# Designing a nanobody against a Mycoplasma DUF1934 protein

A tyrosine offers a hydrogen bond amid a largely hydrophobic stretch of strands on the target, a DUF1934 domain-containing protein from Mycoplasma. All structures and outcomes here are computational predictions of interface quality, untested by experiment.

Target sequence: MQLEFKSIVLSNGNEFITQYTSSYTEDTEDEYIVLKFQDNKNKLQTIKISQNKVFIQDDLQLFELQYKKYCLIHYLVQNNHINFYTYLKQLLIDRNEIKIQYDLVDNLTNKTILASVEVNIKTN

Starting nanobody: QVQLVESGGGLVQAGGSLRLSCAASGFIISGGTAYWYRQAPGKEREWVAAIESRSGSTRYADSVKGRFTISRDNAKNTVYLQMNSLKPEDTAVYYCNVQFDFSQFIPIAYWGQGTQVTVSA

Computed backbone of the complex, before any changes:
């Protein structure tokens, strides 16, 4: 089974596109669809998706997207402790397609957008 | 608070040299991949050079290869762009960007405000 991954990242007026295909597994856990696959750098990704939440697990970090809610993330990157918020703007779940749109926001005072991300996952 | 501050821009004659600096505060600059971008008046912002977070591997746009060198001084938490053999078409605002892209779902990027480089004929 193969999935097609595509992301579009908007950051400070620049657009970055990532696109690849990967083998994947799909399971169901309660109300969640659970996808496991390797990204284009051979890192394992686990994504749990419900109607209003997305949980993403990489090797070291779990982070959460909640529909129309700011979620605080403490991210450790090579001895940097980086704090930011996620804000899930849109989550569309179809039989063979999942679309996830969210912002990464610096803080809740001025809500500076660090990046806006659109992810499309097509399964077959 | 996270900040990137560019400096070292200015007016220089064609054939001259400048060194740009990008100083980071609020994070360790070597933890991310550093980039230089530039934007000329009326043009889209374009990538110029990159230095990878861990390996320190460097990459350059074809238009600047052999003339520009990106480097990093971890003790000063600073990335540099050495620009030699400058041409009028190098005239632009130069932007520093640092990306923490270990997760494809968390493309954290910080940008500086830019520094103007003007190369006279």
């Amino acid at each position: 089974m193969q999935l097609e991954f595509k992301s579009i990242v908007l950051s400070n007026g620049n657009e970055f596109i990532t696109q690849y295909t990967s083998s994947y597994t799909e399971d169901t856990e309660d109300e969640y669809i659970v996808l496991k696959f390797q990204d284009n750098k051979n890192k394992l990704q686990t994504i749990k998706i419900s109607q209003n939440k997305v949980f993403i697990q990489d090797d070291l970090q779990l982070f959460e997207l909640q529909y129309k809610k700011y979620c605080l993330i403490h991210y450790l990157v090579q001895n940097n402790h980086i704090n930011f918020y996620t804000y899930l703007k849109q989550l569309l779940i179809d039989r063979n397609e999942i679309k996830i749109q969210y912002d990464l926001v610096d803080n809740l005072t001025n809500k500076t957008i660090l990046a806006s991300v659109e992810v499309n996952i097509k399964t077959n | 608070q996270v900040q990137l501050v560019e400096s070292g821009g200015g007016l220089v004659q064609a054939g001259g040299s400048l060194r740009l600096s990008c100083a980071a505060s609020g994070f360790i600059i070597s933890g991310g991949t550093a980039y230089w971008y530039r934007q000329a008046p009326g043009k889209e912002r374009e990538w110029v050079a990159a230095i990878e977070s861990r390996s320190g591997s460097t990459r350059y746009a074809d238009s600047v290869k052999g003339r520009f060198t990106i480097s990093r001084d971890n003790a000063k938490n600073t990335v540099y762009l050495q620009m030699n053999s400058l041409k009028p078409e190098d005239t632009a605002v130069y932007y520093c960007n640092v990306q923490f892209d270990f997760s494809q779902f968390i493309p954290i990027a910080y940008w500086g405000q830019g520094t103007q480089v003007t190369v006279s004929a």

Numbering runs sequentially along each chain and follows no antibody scheme. The tyrosine is the target's Y102, which hydrogen-bonds to the backbone of the binder's F105. The rest of the binder's CDR3 loop spreads over the surrounding strands, while CDR1 and CDR2 reach the turn around the target's Q78 and N80. Every mutation is in the binder and is made on the best design so far.

Variant 1. R54Y/I108V changes a CDR2 arginine resting on the target's Q78 and a CDR3 isoleucine touching its F84 and L104. Once assessed, the binder is predicted to perform about like the starting design, which is kept. The new tyrosine adds a hydrogen bond to Q78, and the valine trades the target's L104 for Y75. Losses elsewhere, including a hydrogen bond to the target's N12, may offset any gain.

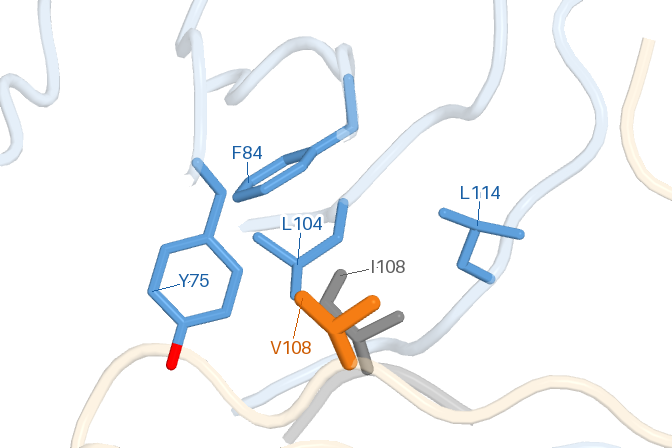
I108V beside target Y75, F84, L104 and L114, with the old side chain gray, the new one orange and target residues blue. Each close-up shows one of several predicted models, with close polar atoms joined by dashes; the description keeps to bonds found in a majority of the models.

Variant 2. R54G/F105Y removes that arginine side chain and adds a hydroxyl to the CDR3 phenylalanine seated among the target's F5, Q45, I47, I56, F63 and V119. Scoring against the target places its predicted binding below the best design so far. No reliable bound structure emerges. Burying a hydroxyl in this oily pocket could be costly, though either mutation might be responsible.

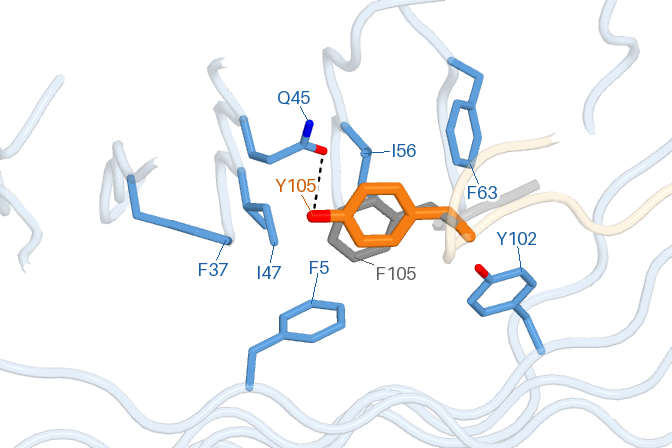
F105Y among target F5, Q45, I47, I56 and F63.

Variant 3. F27Y/I106Y alters a CDR1 residue that only grazes the target's N80 and a CDR3 isoleucine lying against its F63, F84 and L104. On a quick pass, the pair seems to hurt predicted binding badly. The binder cannot be placed with confidence. Position 106 is the likelier cause, since tyrosine is larger and more polar than the isoleucine it replaces.

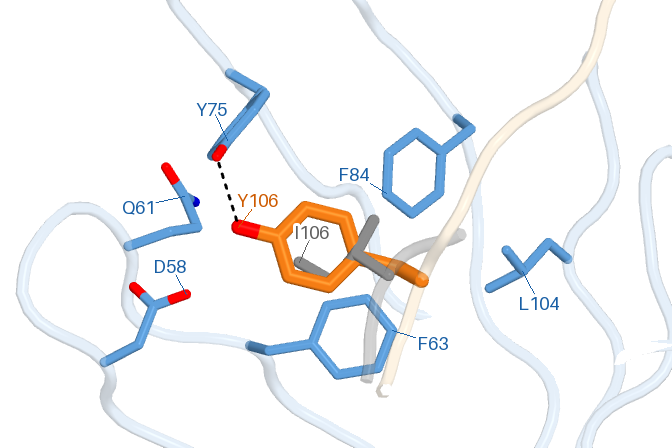
I106Y with target F63, Y75, F84 and L104.

Variant 4. F105Y/I106V changes the pocket phenylalanine and shortens its neighbor, both of which touch the target's F63. On assessment, the binder is expected to underperform the best design so far. Its placement is uncertain, but a buried hydroxyl and looser hydrophobic packing could each contribute.

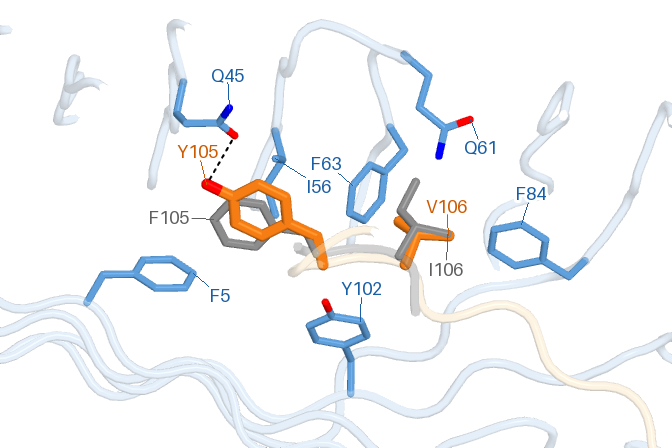
F105Y/I106V with target F5, I56, F63 and F84.

Variant 5. I28L/I108E replaces a CDR1 isoleucine against the target's N79 and N80, along with the isoleucine on its F84 and L104. Scoring puts the modelled interface far below the best design so far. There is no dependable structure to inspect. A carboxylate at 108 would probably have to shed water against nonpolar partners, a harsher change than swapping isomers at 28.

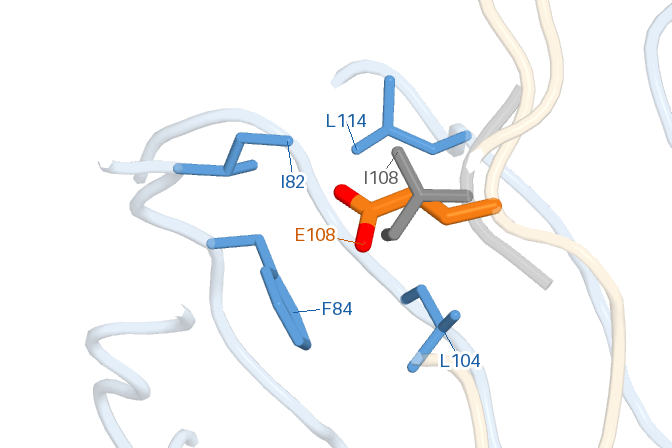
I108E, laid onto the earlier design's pose, with target I82, F84, L104 and L114.

Variant 6. I28T/F105Y introduces hydroxyls at the CDR1 contact with the target's N79 and N80 and in the pocket lined by its I47 and I56. A quick pass suggests a large loss of predicted binding. The binding mode is unresolved, and added polarity at either packing site may be to blame.

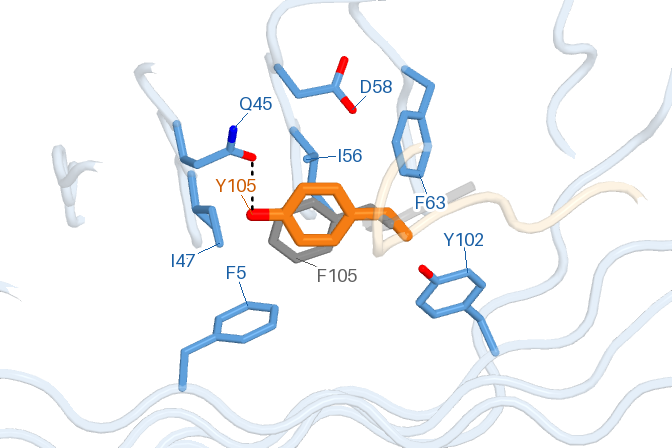
F105Y with target Q45, I47, I56, D58 and Y102.

Variant 7. I28L/G31L changes two CDR1 residues: the isoleucine whose backbone hydrogen-bonds to the target's N80, and a glycine that scarcely reaches its Q78 and N80. Assessed with both, the binder is predicted to outperform the best design so far, and the pair is carried forward. The binder's L28 keeps its contact with N80 but loses the hydrogen bond, while L31 covers the target's V77, Q78 and N80. Filling the space beside the glycine plausibly explains the gain, although the two mutations are not separated.

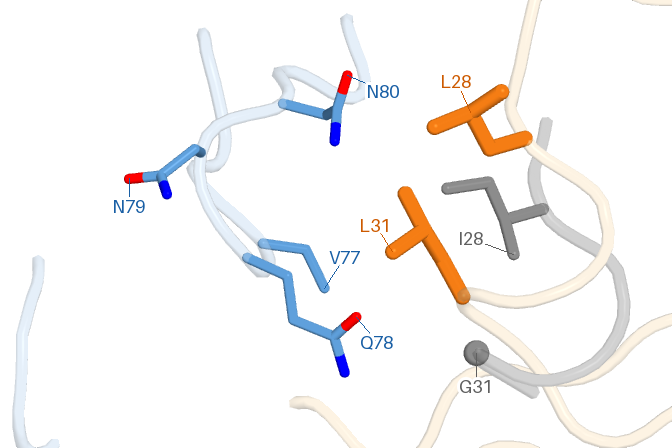
I28L/G31L with target V77, Q78, N79 and N80.

Variant 8. L31P/F100Y replaces the new leucine on that turn and a CDR3 phenylalanine touching the target's I82. Scoring places its computed binding below the best design so far. Proline exchanges the target's Q78 for I82, and tyrosine keeps the old I82 contact. These shifts do not clearly explain the drop, though proline may restrict the loop's shape.

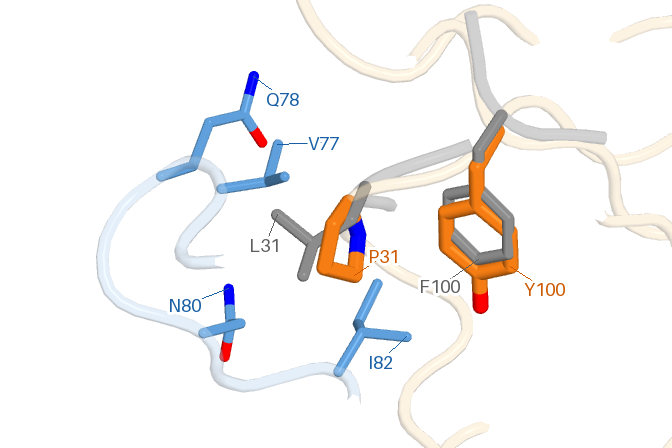
L31P/F100Y with target V77, Q78, N80 and I82.

Variant 9. Q104V/F105Y alters the pocket phenylalanine and the preceding glutamine, which lies on the target's F5 and Y20 and hydrogen-bonds to the latter. At a quick pass, predicted binding seems to suffer greatly. No trustworthy complex results. Valine's side chain lacks glutamine's reach and cannot hydrogen-bond, which may compound any cost of the tyrosine.

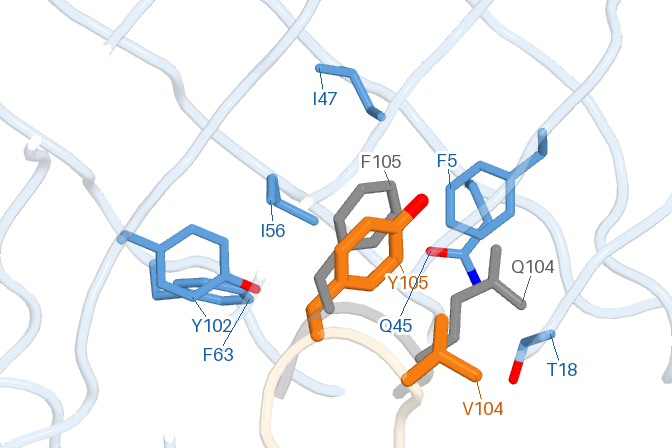
Q104V/F105Y with target F5, T18, Q45 and I47.

Variant 10. F105Y/I106W enlarges both the pocket residue and the isoleucine against the target's F63, F84 and L104. The assessed binder is expected to fall far short of the best design so far. Its position on the target is unclear. Tryptophan may crowd the site, though its effect is entangled with the tyrosine's.

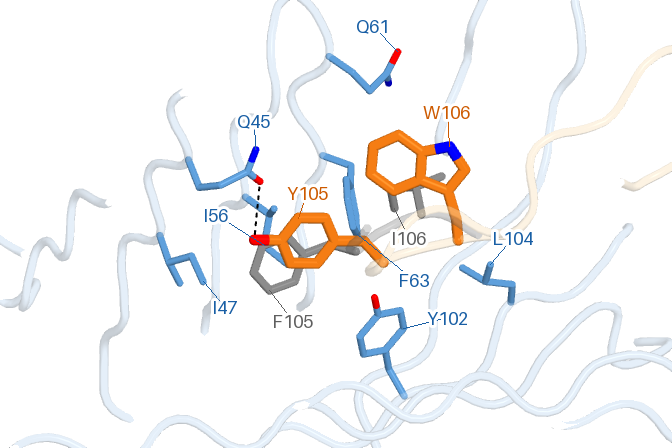
F105Y/I106W with target I47, I56, F63, Y102 and L104.

Variant 11. F105Y/I106A changes the same two residues around the target's F63, this time trimming the isoleucine to a methyl group. Scoring sets the predicted interface below the best design so far. Tyrosine fits the pocket and hydrogen-bonds to the target's Q45. Alanine, however, no longer reaches the target's L104, and the binder's P107 loses that residue and the target's V117. The new polar contacts apparently do not repay the lost packing.

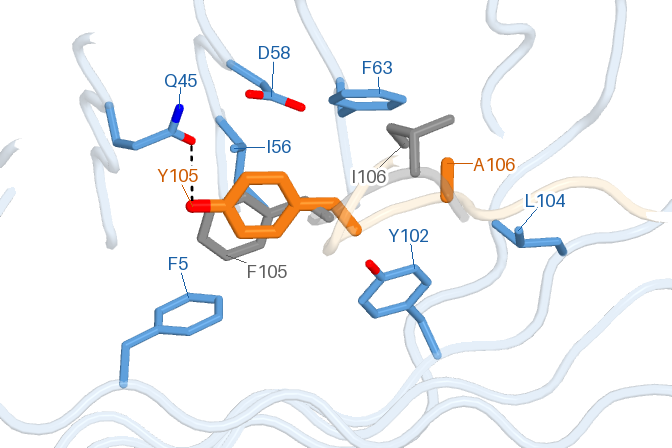
F105Y/I106A with target Q45, D58, F63 and L104.

Variant 12. S103R/P107L replaces a CDR3 serine that just brushes the target's Q45 and the proline resting on its V9, L104 and V117. A quick pass points to much weaker predicted binding. With no credible bound arrangement, the cause stays open. Arginine may be too bulky at 103, or branched leucine may fit poorly in proline's place.

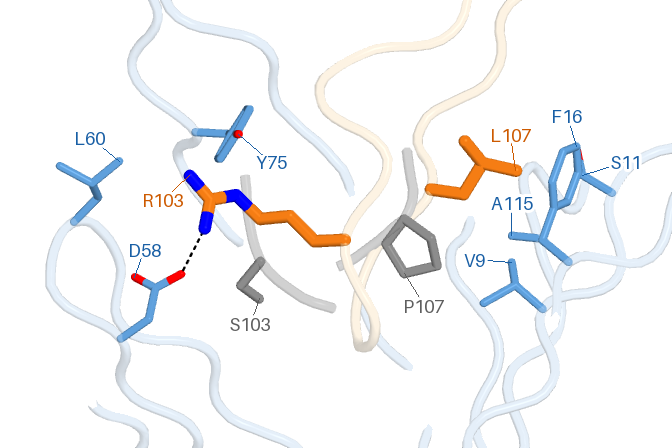
S103R/P107L with target V9, F16, D58 and Y75.

Variant 13. L31T/P107K changes the leucine on the target's V77, Q78 and N80, together with the same proline. On assessment, the binder is predicted to outperform the best design so far by a wide margin, and both mutations are kept. Threonine retains only V77, while lysine lies against the target's V9 and F16. The binder's Q99 now also meets F16, and its Q104 gains the target's T18 and a backbone hydrogen bond to S7. Lysine's long, flexible stem can pack while its charge stays in water, and it may let CDR3 settle differently. Its contribution is not isolated, however.

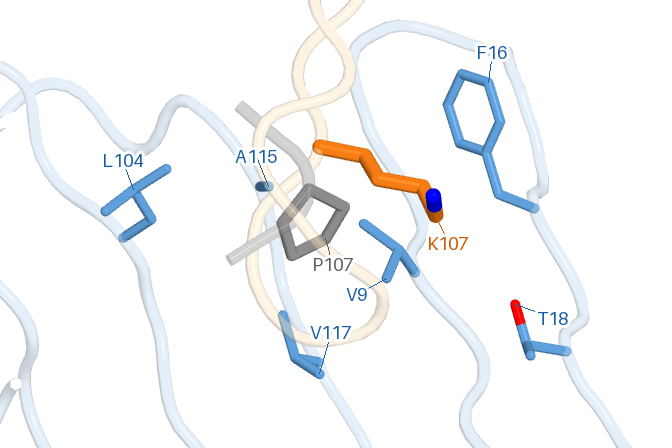
P107K with target V9, F16, T18, L104 and V117.

Variant 14. Q99E/F105Y puts a charge on the CDR3 residue touching the target's F16 and a hydroxyl on the pocket phenylalanine. Scoring leaves its modelled binding below the best design so far. Glutamate gives up F16 to hydrogen-bond with the target's N12, while tyrosine keeps the pocket contacts and bonds to its Q45. The new bonds may not cover the lost packing and the cost of stripping water from polar groups.

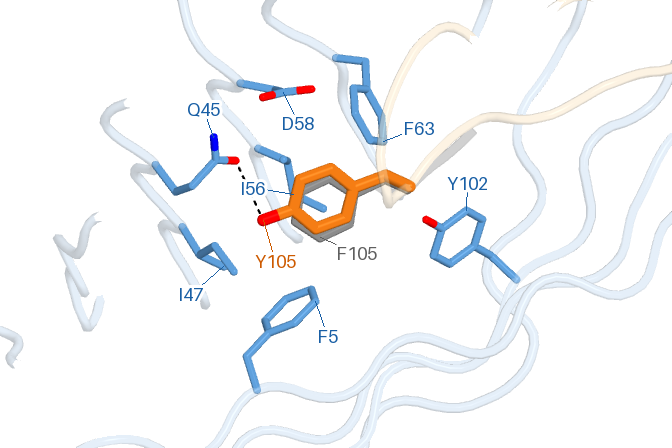
F105Y with target F5, Q45, I56, F63 and Y102.

Variant 15. F102L/Q104M replaces a CDR3 phenylalanine spanning the target's Y75, V77 and I82, and the glutamine now hydrogen-bonded to its Y20 and Q45. On a quick pass, the pair seems to hurt predicted binding. Leucine falls short of I82. Methionine preserves the packing and the backbone bond to the target's S7, but forfeits the side-chain hydrogen bonds. Either loss could account for the result.

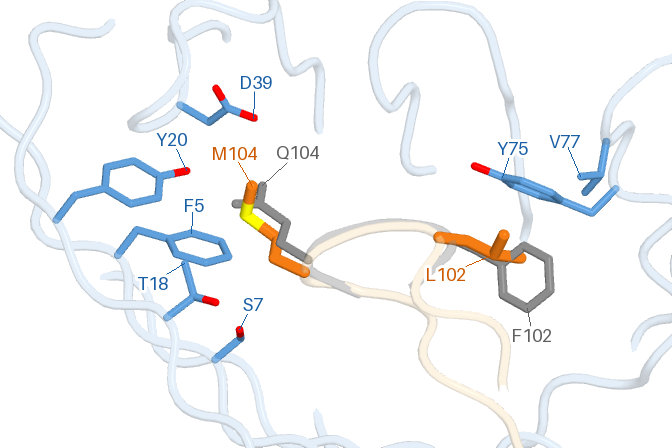
F102L/Q104M with target F5, S7, Y20, Y75 and V77.

Variant 16. T31L/R54G restores leucine where threonine touches the target's V77 and removes the arginine lying on its Q78. Once assessed, the binder is predicted to outperform the best design so far, so both mutations stay. Leucine contacts the target's Q78 and I82, while glycine hardly reaches Q78. The leucine may cover this turn well enough to make the arginine unnecessary.

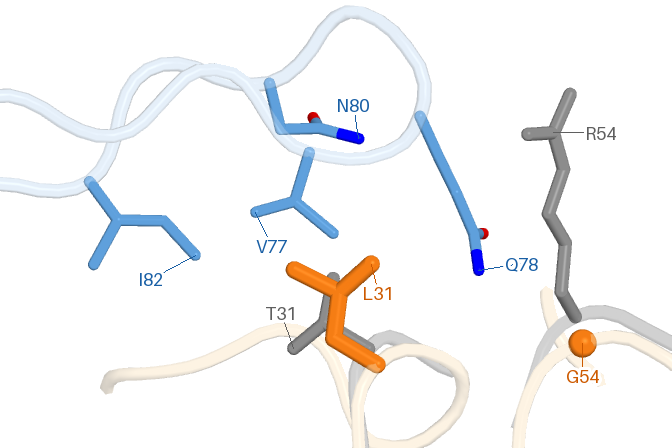
T31L/R54G with target V77, Q78, N80 and I82.

Variant 16 is the best design overall. It carries I28L/G31L/R54G/P107K, has a confidently modelled interface, and is predicted to bind far better than the starting nanobody.

Final sequence: QVQLVESGGGLVQAGGSLRLSCAASGFLISLGTAYWYRQAPGKEREWVAAIESGSGSTRYADSVKGRFTISRDNAKNTVYLQMNSLKPEDTAVYYCNVQFDFSQFIKIAYWGQGTQVTVSA

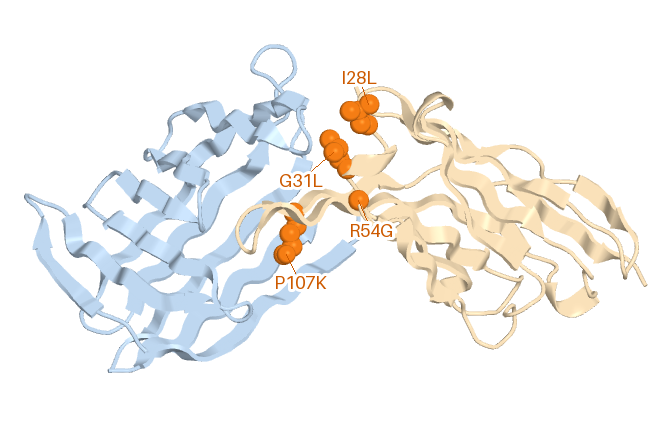
The whole final complex, with the target pale blue, the binder pale orange and side chains that differ from the start as orange spheres.

The predictions favor a binder whose CDR3 carries the interface. At its hydrophobic center, F105 fills the pocket formed by the target's F5, I47, I56 and F63, while the binder's F102, I106 and I108 gather around the target's F84. These positions appear to suit plain aromatic rings at 102 and 105 and medium aliphatic side chains at 106 and 108. Around them, the favored binder has glutamine at 104 to hydrogen-bond with the target's Y20 and Q45, and glutamine at 99 and lysine at 107 to lie on the target's F16. Leucines at 28 and 31 cover the nearby turn, and in that setting position 54 needs no side chain.

The predictions disfavor tyrosine at binder position 105, which loses in every pairing tried, though it is never tested alone. They also argue against enlarging or shrinking 106, placing acids at 99 or 108, or removing the polar side chain at 104, and against the pairs L31P/F100Y and S103R/P107L. Because all mutations come in pairs, each single-position preference is an inference. Overall, the predictions favor keeping the hydrophobic center intact and adding packing at its edges.